# Nanobody mutations against an Asp23/Gls24 family envelope stress response protein

A helical methionine, next to a lysine, was the most distinctive residue of the modelled site on this Asp23/Gls24 family envelope stress response protein. All structures and binding outcomes here came from computation rather than experiment.

Target sequence: MSAKVTNQYGNIEIDNQVIAQVVYRAAMESYGLVGLAYKSKGIVELLKGENATKGVRVEEVEEDAIAIELYVIIQYGTNISTVANNIIDRVKYVVEKMTGVRVTRIDINVQGIRVK

Starting nanobody, numbered sequentially along the chain: QVQLVESGGGSVQAGGSLRLSCVASGDTSDIAILGWFRQAPGKEREGVAALLPLVDLAYYADSVKGRFTVSLDNAKNTVYLQMNSLKPEDTALYYCAAVSFYRGGGGYRDRRIYWGQGTQVTVSA

Folding the sequences together gives this model.
């Protein structure tokens, strides 16, 4: 999946790995999000660094449209619904602004709650 | 409407450094991507570096990784390209570019690329 910008002087392409990185960076701006998660063999792991985009799944719905799945760990003591909605709003805004691709759906999958 | 003005080009010997500047003015609030492109005589224009300022991500062509650095001064609306360890093959006309996804009443389909006039970089052996 890649986003393209084309005009009379050429085009610019944004590939799937860039989109996933944009999603991650935008999500991490939301208060109450501890980080993205990866589940393997029944164990949930908080992702860091270059592995962080493993918690982002980008699905091409149409040529200019994507759906996003995020796997997250939320901070204890926050309202989970409010945190999730803030993540959705911020990710949709940033991804559409930075890539020009329409985001049709964002699913937030809470994998865990971090105490302290 | 966005206007881009490059400066900082010139002649240097191989191994030298130059810093290019690109000042953006006008309606800059919807700029999504700021980048540097170059075009050598008889070749197609190629991407050199790109910055996604809203998420602070930078990307580079393989031929310049480790030698060039793109950065942004938000207060001055100025994008820089620091070019170190310059080689004769870096000789080209360097262009600043800005990509905007206009979101007026027509939605996200109004995509625009703005280009500067270019600044020449010449690297002698």
């Amino acid at each position: 999946m890649s986003a393209k910008v084309t005009n009379q002087y050429g085009n610019i392409e944004i590939d799937n790995q860039v989109i996933a990185q944009v999603v991650y960076r935008a999500a991490m701006e939301s208060y109450g999000l501890v980080g993205l998660a990866y589940k393997s063999k029944g164990i949930v792991e908080l992702l860091k660094g270059e592995n962080a985009t493993k918690g982002v799944r980008v699905e091409e719905v149409e040529e200019d449209a994507i759906a996003i799945e995020l796997y997250v760990i939320i901070q204890y003591g926050t309202n989970i619904s409010t945190v999730a909605n803030n993540i959705i709003d911020r990710v949709k805004y940033v991804v559409e602004k930075m890539t020009g691709v329409r985001v049709t759906r964002i699913d937030i999958n809470v994998q865990g709650i971090r105490v302290k | 409407q966005v206007q881009l003005v490059e400066s900082g080009g010139g002649s240097v010997q191989a191994g030298g450094s130059l810093r290019l500047s690109c000042v953006a003015s006008g309606d800059t609030s919807d700029i999504a991507i700021l980048g540097w492109f170059r075009q050598a005589p008889g070749k197609e224009r190629e991407g050199v570096a790109a910055l996604l300022p809203l998420v602070d991500l930078a990307y580079y062509a393989d031929s310049v990784k480790g030698r060039f650095t793109v950065s942004l001064d938000n207060a001055k609306n100025t994008v820089y390209l620091q070019m170190n360890s310059l080689k004769p093959e870096d000789t080209a006309l360097y262009y600043c570019a800005a990509v905007s996804f206009y979101r007026g009443g027509g939605g996200y389909r109004d995509r625009r690329i703005y280009w500067g006039q270019g600044t020449q970089v010449t690297v002698s052996a």

The target's methionine, M98, touched all three CDR loops of the binder. CDR2 also lay against the helix bearing target V18, Q21, V22 and R25, while CDR3 and the framework reached strands carrying V5 and I12. Each variant was compared with the template, the best design up to that point.

## L to F at position 57, V to R at position 99

Binder L57 in CDR2 rested against target Q21, V22 and R25, and V99 in CDR3 against target V5. Replacing them with F and R was strongly disfavored by the calculation. No reliable pose emerged. A bulky ring or a charge beside a nonpolar strand could each have been responsible.

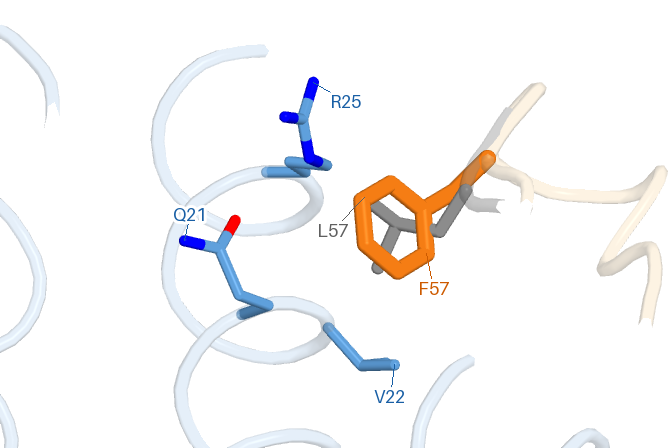
L to F at position 57 (old side chain gray, new orange), with target Q21, V22 and R25 in blue. Here and below, any dashes link polar atoms that lie close in one sampled model; some don't hold up in repeat predictions, and the text doesn't count them.

## L to K at position 52

This mutation placed lysine in CDR2 where leucine had contacted target M98. The result was a large predicted loss. The complex could not be modelled confidently, probably because a charged group is costly to bury against methionine.

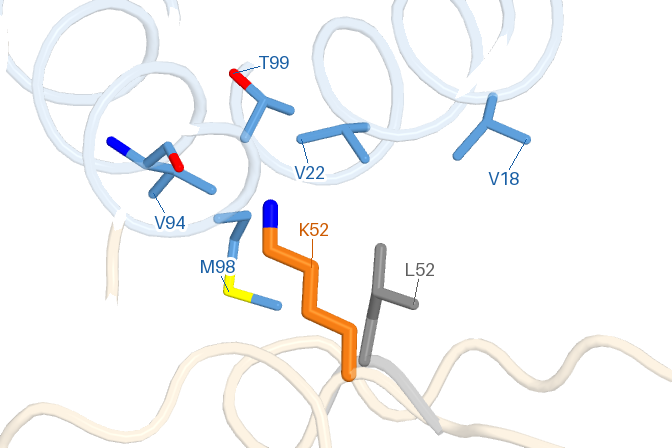
L to K at position 52, overlaid on the template's pose, with target V22, V94 and M98.

## L to S at position 54, V to M at position 99

Serine replaced binder L54, which covered target V94, K97 and M98, and methionine replaced V99 beside target V5. The pair was expected to reduce affinity sharply. Its placement was uncertain. Serine may have left the helix uncovered, or methionine may have crowded the strand.

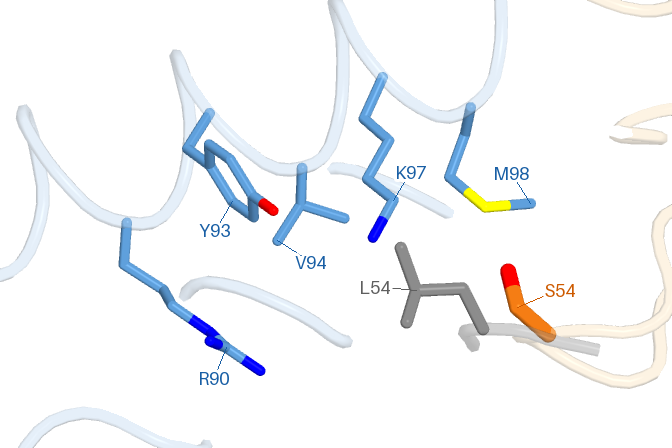
L to S at position 54, with target V94, K97 and M98.

## A to V at position 32, F to E at position 101

Binder A32 in CDR1, touching target M98, became valine. F101 in CDR3, spanning target V5 and K97 through G100, became glutamate. Predicted affinity was essentially unchanged, and the template stayed.

V32 reached both K97 and M98, while E101 contacted only K97, including through a backbone hydrogen bond. Binder R109 and R111 gained hydrogen bonds to the nearby target backbone, perhaps offsetting the missing ring.

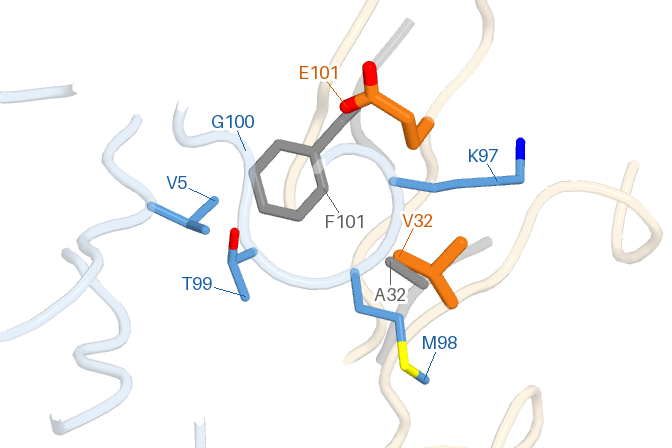
F to E at position 101 and A to V at position 32, with target V5, K97 and M98.

## Y to I at position 59, I to Q at position 113

Isoleucine replaced binder Y59 against target V18, and glutamine replaced I113 against target V5, N7 and I12. The calculation favored this variant, which became the template.

I59 kept the V18 contact, whereas Q113 retained only N7. These contacts did not explain the gain, and neither mutation could be credited alone.

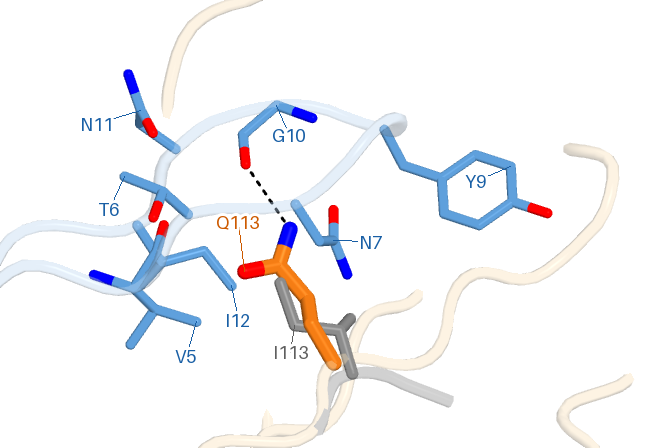
I to Q at position 113, with target V5, N7 and I12.

## L to Y at position 57, R to G at position 109

Binder L57, now against target Q21 and R25, became tyrosine, and R109, which had no consistent partner, became glycine. Together they were expected to hurt. No dependable pose was found. The ring may have fitted poorly, or glycine may have loosened CDR3.

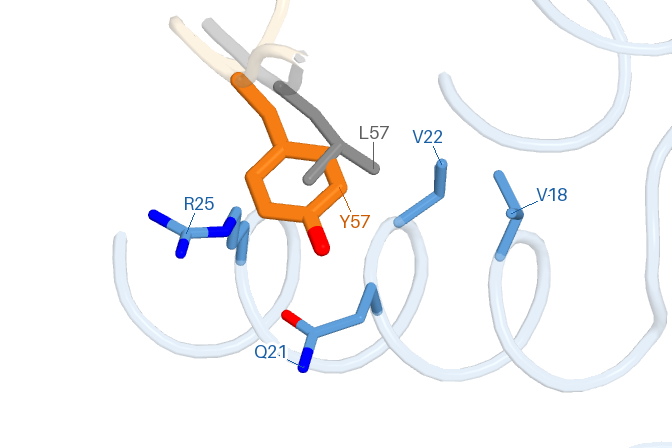
L to Y at position 57, with target Q21 and R25.

## A to V at position 32

Valine was next introduced alone in place of binder A32, beside target M98. It was expected to enhance affinity and was carried forward.

V32 contacted both K97 and M98, suggesting that its extra methyl groups filled available space. The pose shifted: binder V55 gained target A26, F101 gained K97, and R111 hydrogen-bonded to the M98 backbone. Binder D30 lost its salt bridge to K97, while L54 lost V94 and L57 lost R25.

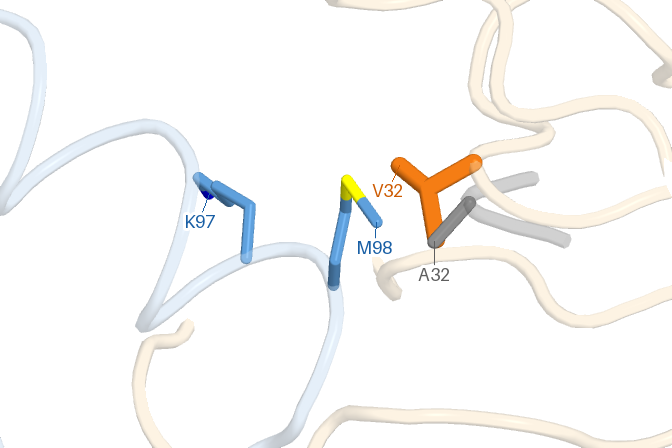
A to V at position 32, with target K97 and M98.

## L to K at position 54, Y to S at position 108

Lysine replaced binder L54, which lay on target K97 and M98 and made a backbone hydrogen bond to R90. Serine replaced Y108, which only grazed target G100. A large predicted loss followed.

K54 kept only M98, and S108 had no stable partner. Despite some new contacts elsewhere, binder L52 lost M98 and V55 lost its packing on R25 and A26. A positive charge near target R90 and K97 plausibly disturbed CDR2.

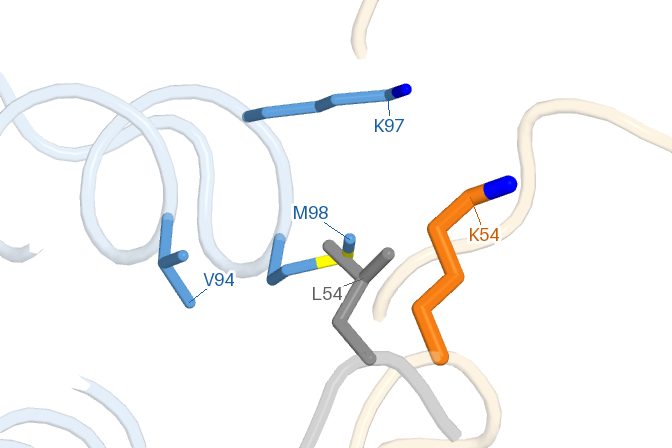
L to K at position 54, with target V94, K97 and M98.

## Y to R at position 108, Q to V at position 113

Binder Y108, at the edge of target G100, became arginine, and Q113 became valine. In this template, Q113 hydrogen-bonded to the backbone of target G10 and I12 and rested on N11 and I12. The calculation disfavored the pair.

The pose moved, R108 found no lasting contact, V113 merely brushed target Y9 through N11, and binder W115 left I12. Valine's lack of side-chain hydrogen bonding offered a likely explanation.

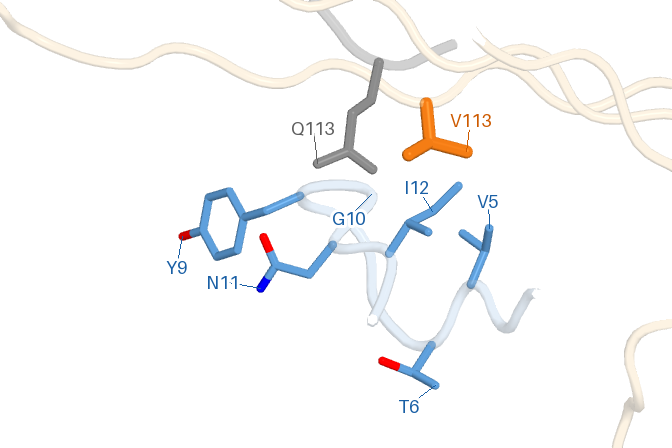
Q to V at position 113, with target G10, N11 and I12.

## I to V at position 59

Shortening binder I59, which touched target V18, to valine was neutral in the calculation, so isoleucine stayed. V59 contacted target M1 and A3 instead, while binder Q113 gained a hydrogen bond to the N11 backbone and W115 reached G10. One nonpolar contact apparently served as well as another.

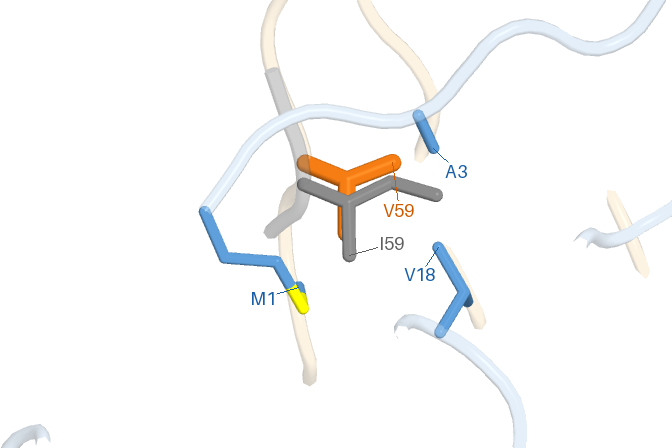
I to V at position 59, with target M1, A3 and V18.

## I to W at position 33

Tryptophan replaced binder I33, the CDR1 residue against target I14. This was expected to hurt considerably.

W33 lay on target I12 instead. Binder R45 gained a hydrogen bond to the Y9 backbone, but V55 lost A26 and R111 lost its bond to the M98 backbone. The indole was probably too large for the space beside I14.

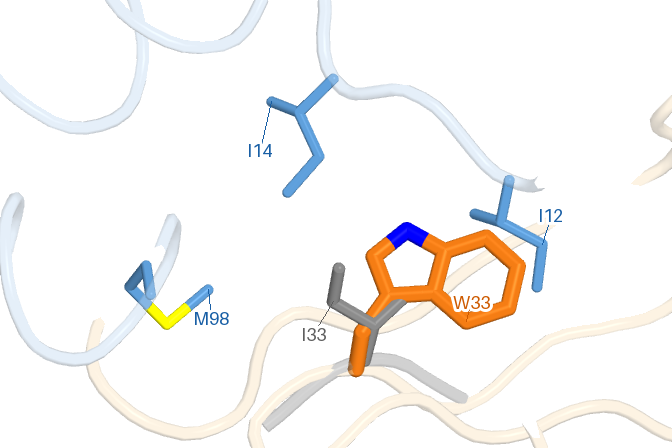
I to W at position 33, with target I12, I14 and M98.

## R to D at position 111

Binder R111, which hydrogen-bonded to the backbone of target M98 and T99 and leaned on T99, became aspartate. The calculation strongly disfavored this reversal of charge.

No credible pose remained. Carbonyls exposed at a helix end suit a positive hydrogen-bond donor, and a short carboxylate would probably be repelled.

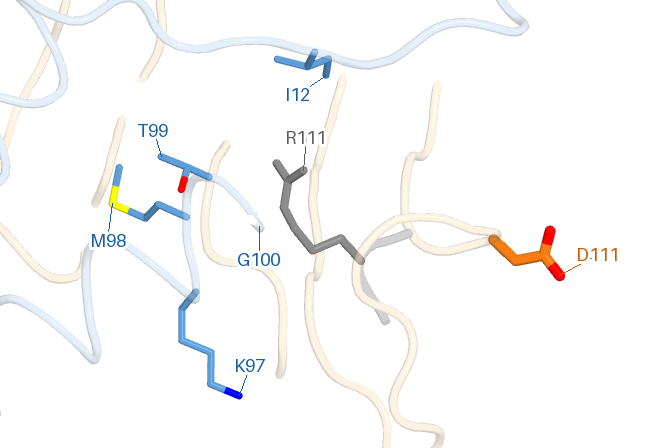
R to D at position 111, overlaid on the template's pose, with target M98, T99 and G100.

## V to D at position 32, L to F at position 57

Aspartate replaced binder V32 against target K97 and M98, and phenylalanine replaced L57 against Q21. Affinity was expected to fall steeply. The binding mode was unresolved. Burying a charge beside M98 may have outweighed any attraction to K97, although the ring at 57 was also suspect.

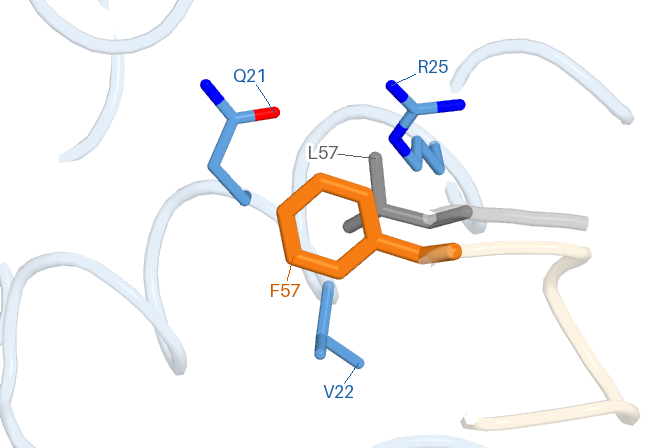
L to F at position 57, with target Q21, V22 and R25.

## F to T at position 101, Y to E at position 108

Binder F101, resting on target K97, became threonine, and Y108, skimming G100, became glutamate. The combination was expected to help and became the template.

T101 stayed against K97 and added hydrogen bonds involving the backbone of each residue, while E108 had no persistent contact. A small polar residue appeared to suit this helix end, but neither mutation was tested alone.

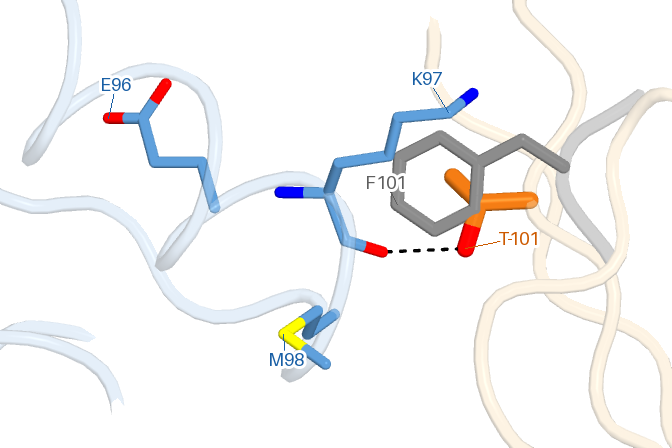
F to T at position 101, with target E96, K97 and M98.

## L to N at position 57, R to K at position 109

Asparagine replaced binder L57 beside target Q21, and lysine replaced R109, which now formed a salt bridge with target E96. The predicted loss was large. The nanobody had no well-defined placement. Reduced nonpolar surface at 57 or altered salt-bridge geometry could have contributed.

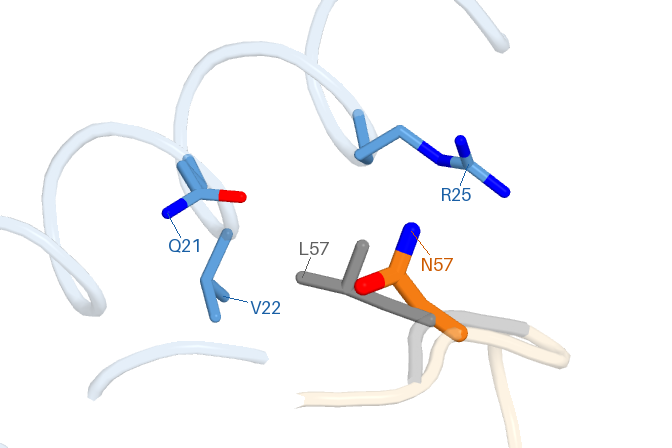
L to N at position 57, overlaid on the template's pose, with target Q21, V22 and R25.

## L to F at position 57, I to Y at position 59

Aromatic residues replaced binder L57 and I59, which touched target Q21 and V18, respectively. This variant was heavily disfavored by the calculation.

Both contacts survived and F57 added R25, but binder R111 and Q113 lost their hydrogen bonds to the target I12 backbone. Extra bulk in CDR2 may have pulled CDR3 off the strand.

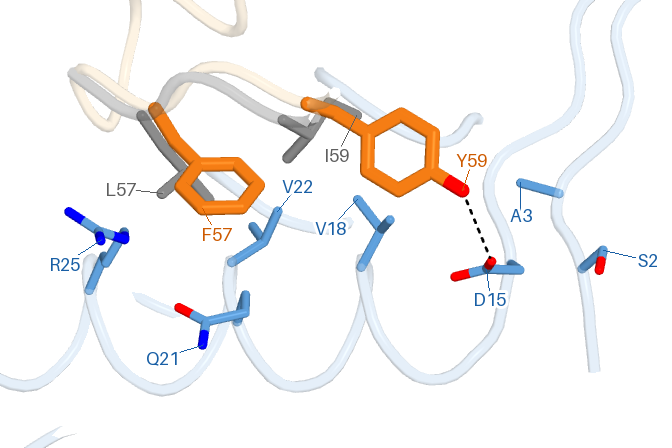
L to F at position 57 and I to Y at position 59, with target V18, Q21 and R25.

## I to Y at position 59, Q to D at position 113

Binder I59, against target V18, reverted to tyrosine, and Q113, bonded to the target G10 and I12 backbone, became aspartate. The pair was expected to reduce affinity substantially.

Y59 kept V18, but D113 only skirted target T6. The shifted pose gained some contacts, yet binder T101 lost its packing on K97 and R111 lost M98 and T99. Aspartate cannot donate side-chain hydrogen bonds, which may have mattered alongside the tyrosine's bulk.

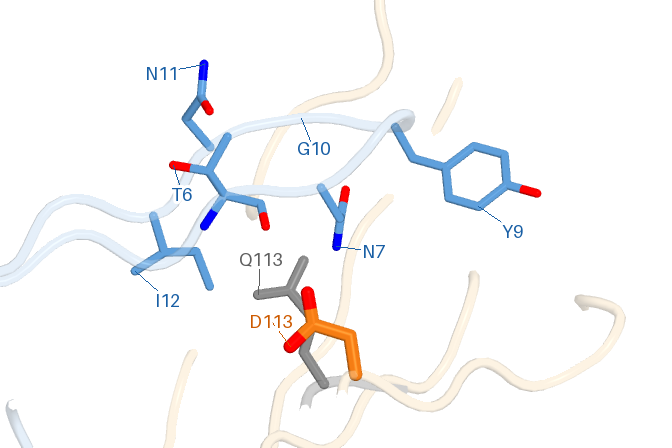
Q to D at position 113, with target T6, G10 and I12.

## The best design and the target's preferences

The best design carried V32, I59, T101, E108 and Q113. It showed a large predicted gain over the start, with moderate confidence in its interface.

Final sequence: QVQLVESGGGSVQAGGSLRLSCVASGDTSDIVILGWFRQAPGKEREGVAALLPLVDLAIYADSVKGRFTVSLDNAKNTVYLQMNSLKPEDTALYYCAAVSTYRGGGGERDRRQYWGQGTQVTVSA

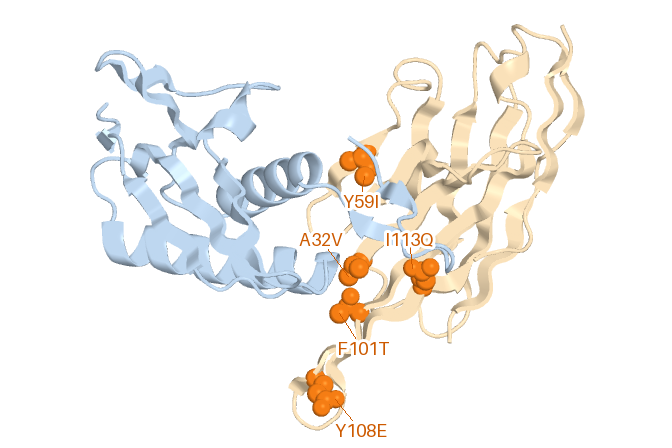
The final complex, with the target pale blue, the binder pale orange and side chains differing from the start as orange spheres.

The predictions favored medium-sized aliphatic residues around target M98 and I14: binder V32, I33, L52 and L54. Along the helix bearing V18 and R25, they favored keeping L57 and accepted isoleucine or valine at 59. Binder V55, F37 and W115 also supplied packing but were never varied.

Polar contacts bordered this core. Binder R111 and Q113 bonded to exposed target backbone, T101 engaged K97, and D30 and R109 formed salt bridges with K97 and E96. The evidence for T101 and Q113 came only from paired mutations.

The clearest things to avoid, by these predictions, were lysine at 52, tryptophan at 33 and aspartate at 111, each tested alone. Paired mutations also argued, less directly, against charge at 32, polar residues at 54, aromatics or asparagine at 57, larger residues at 99, and side chains unable to donate hydrogen bonds at 113.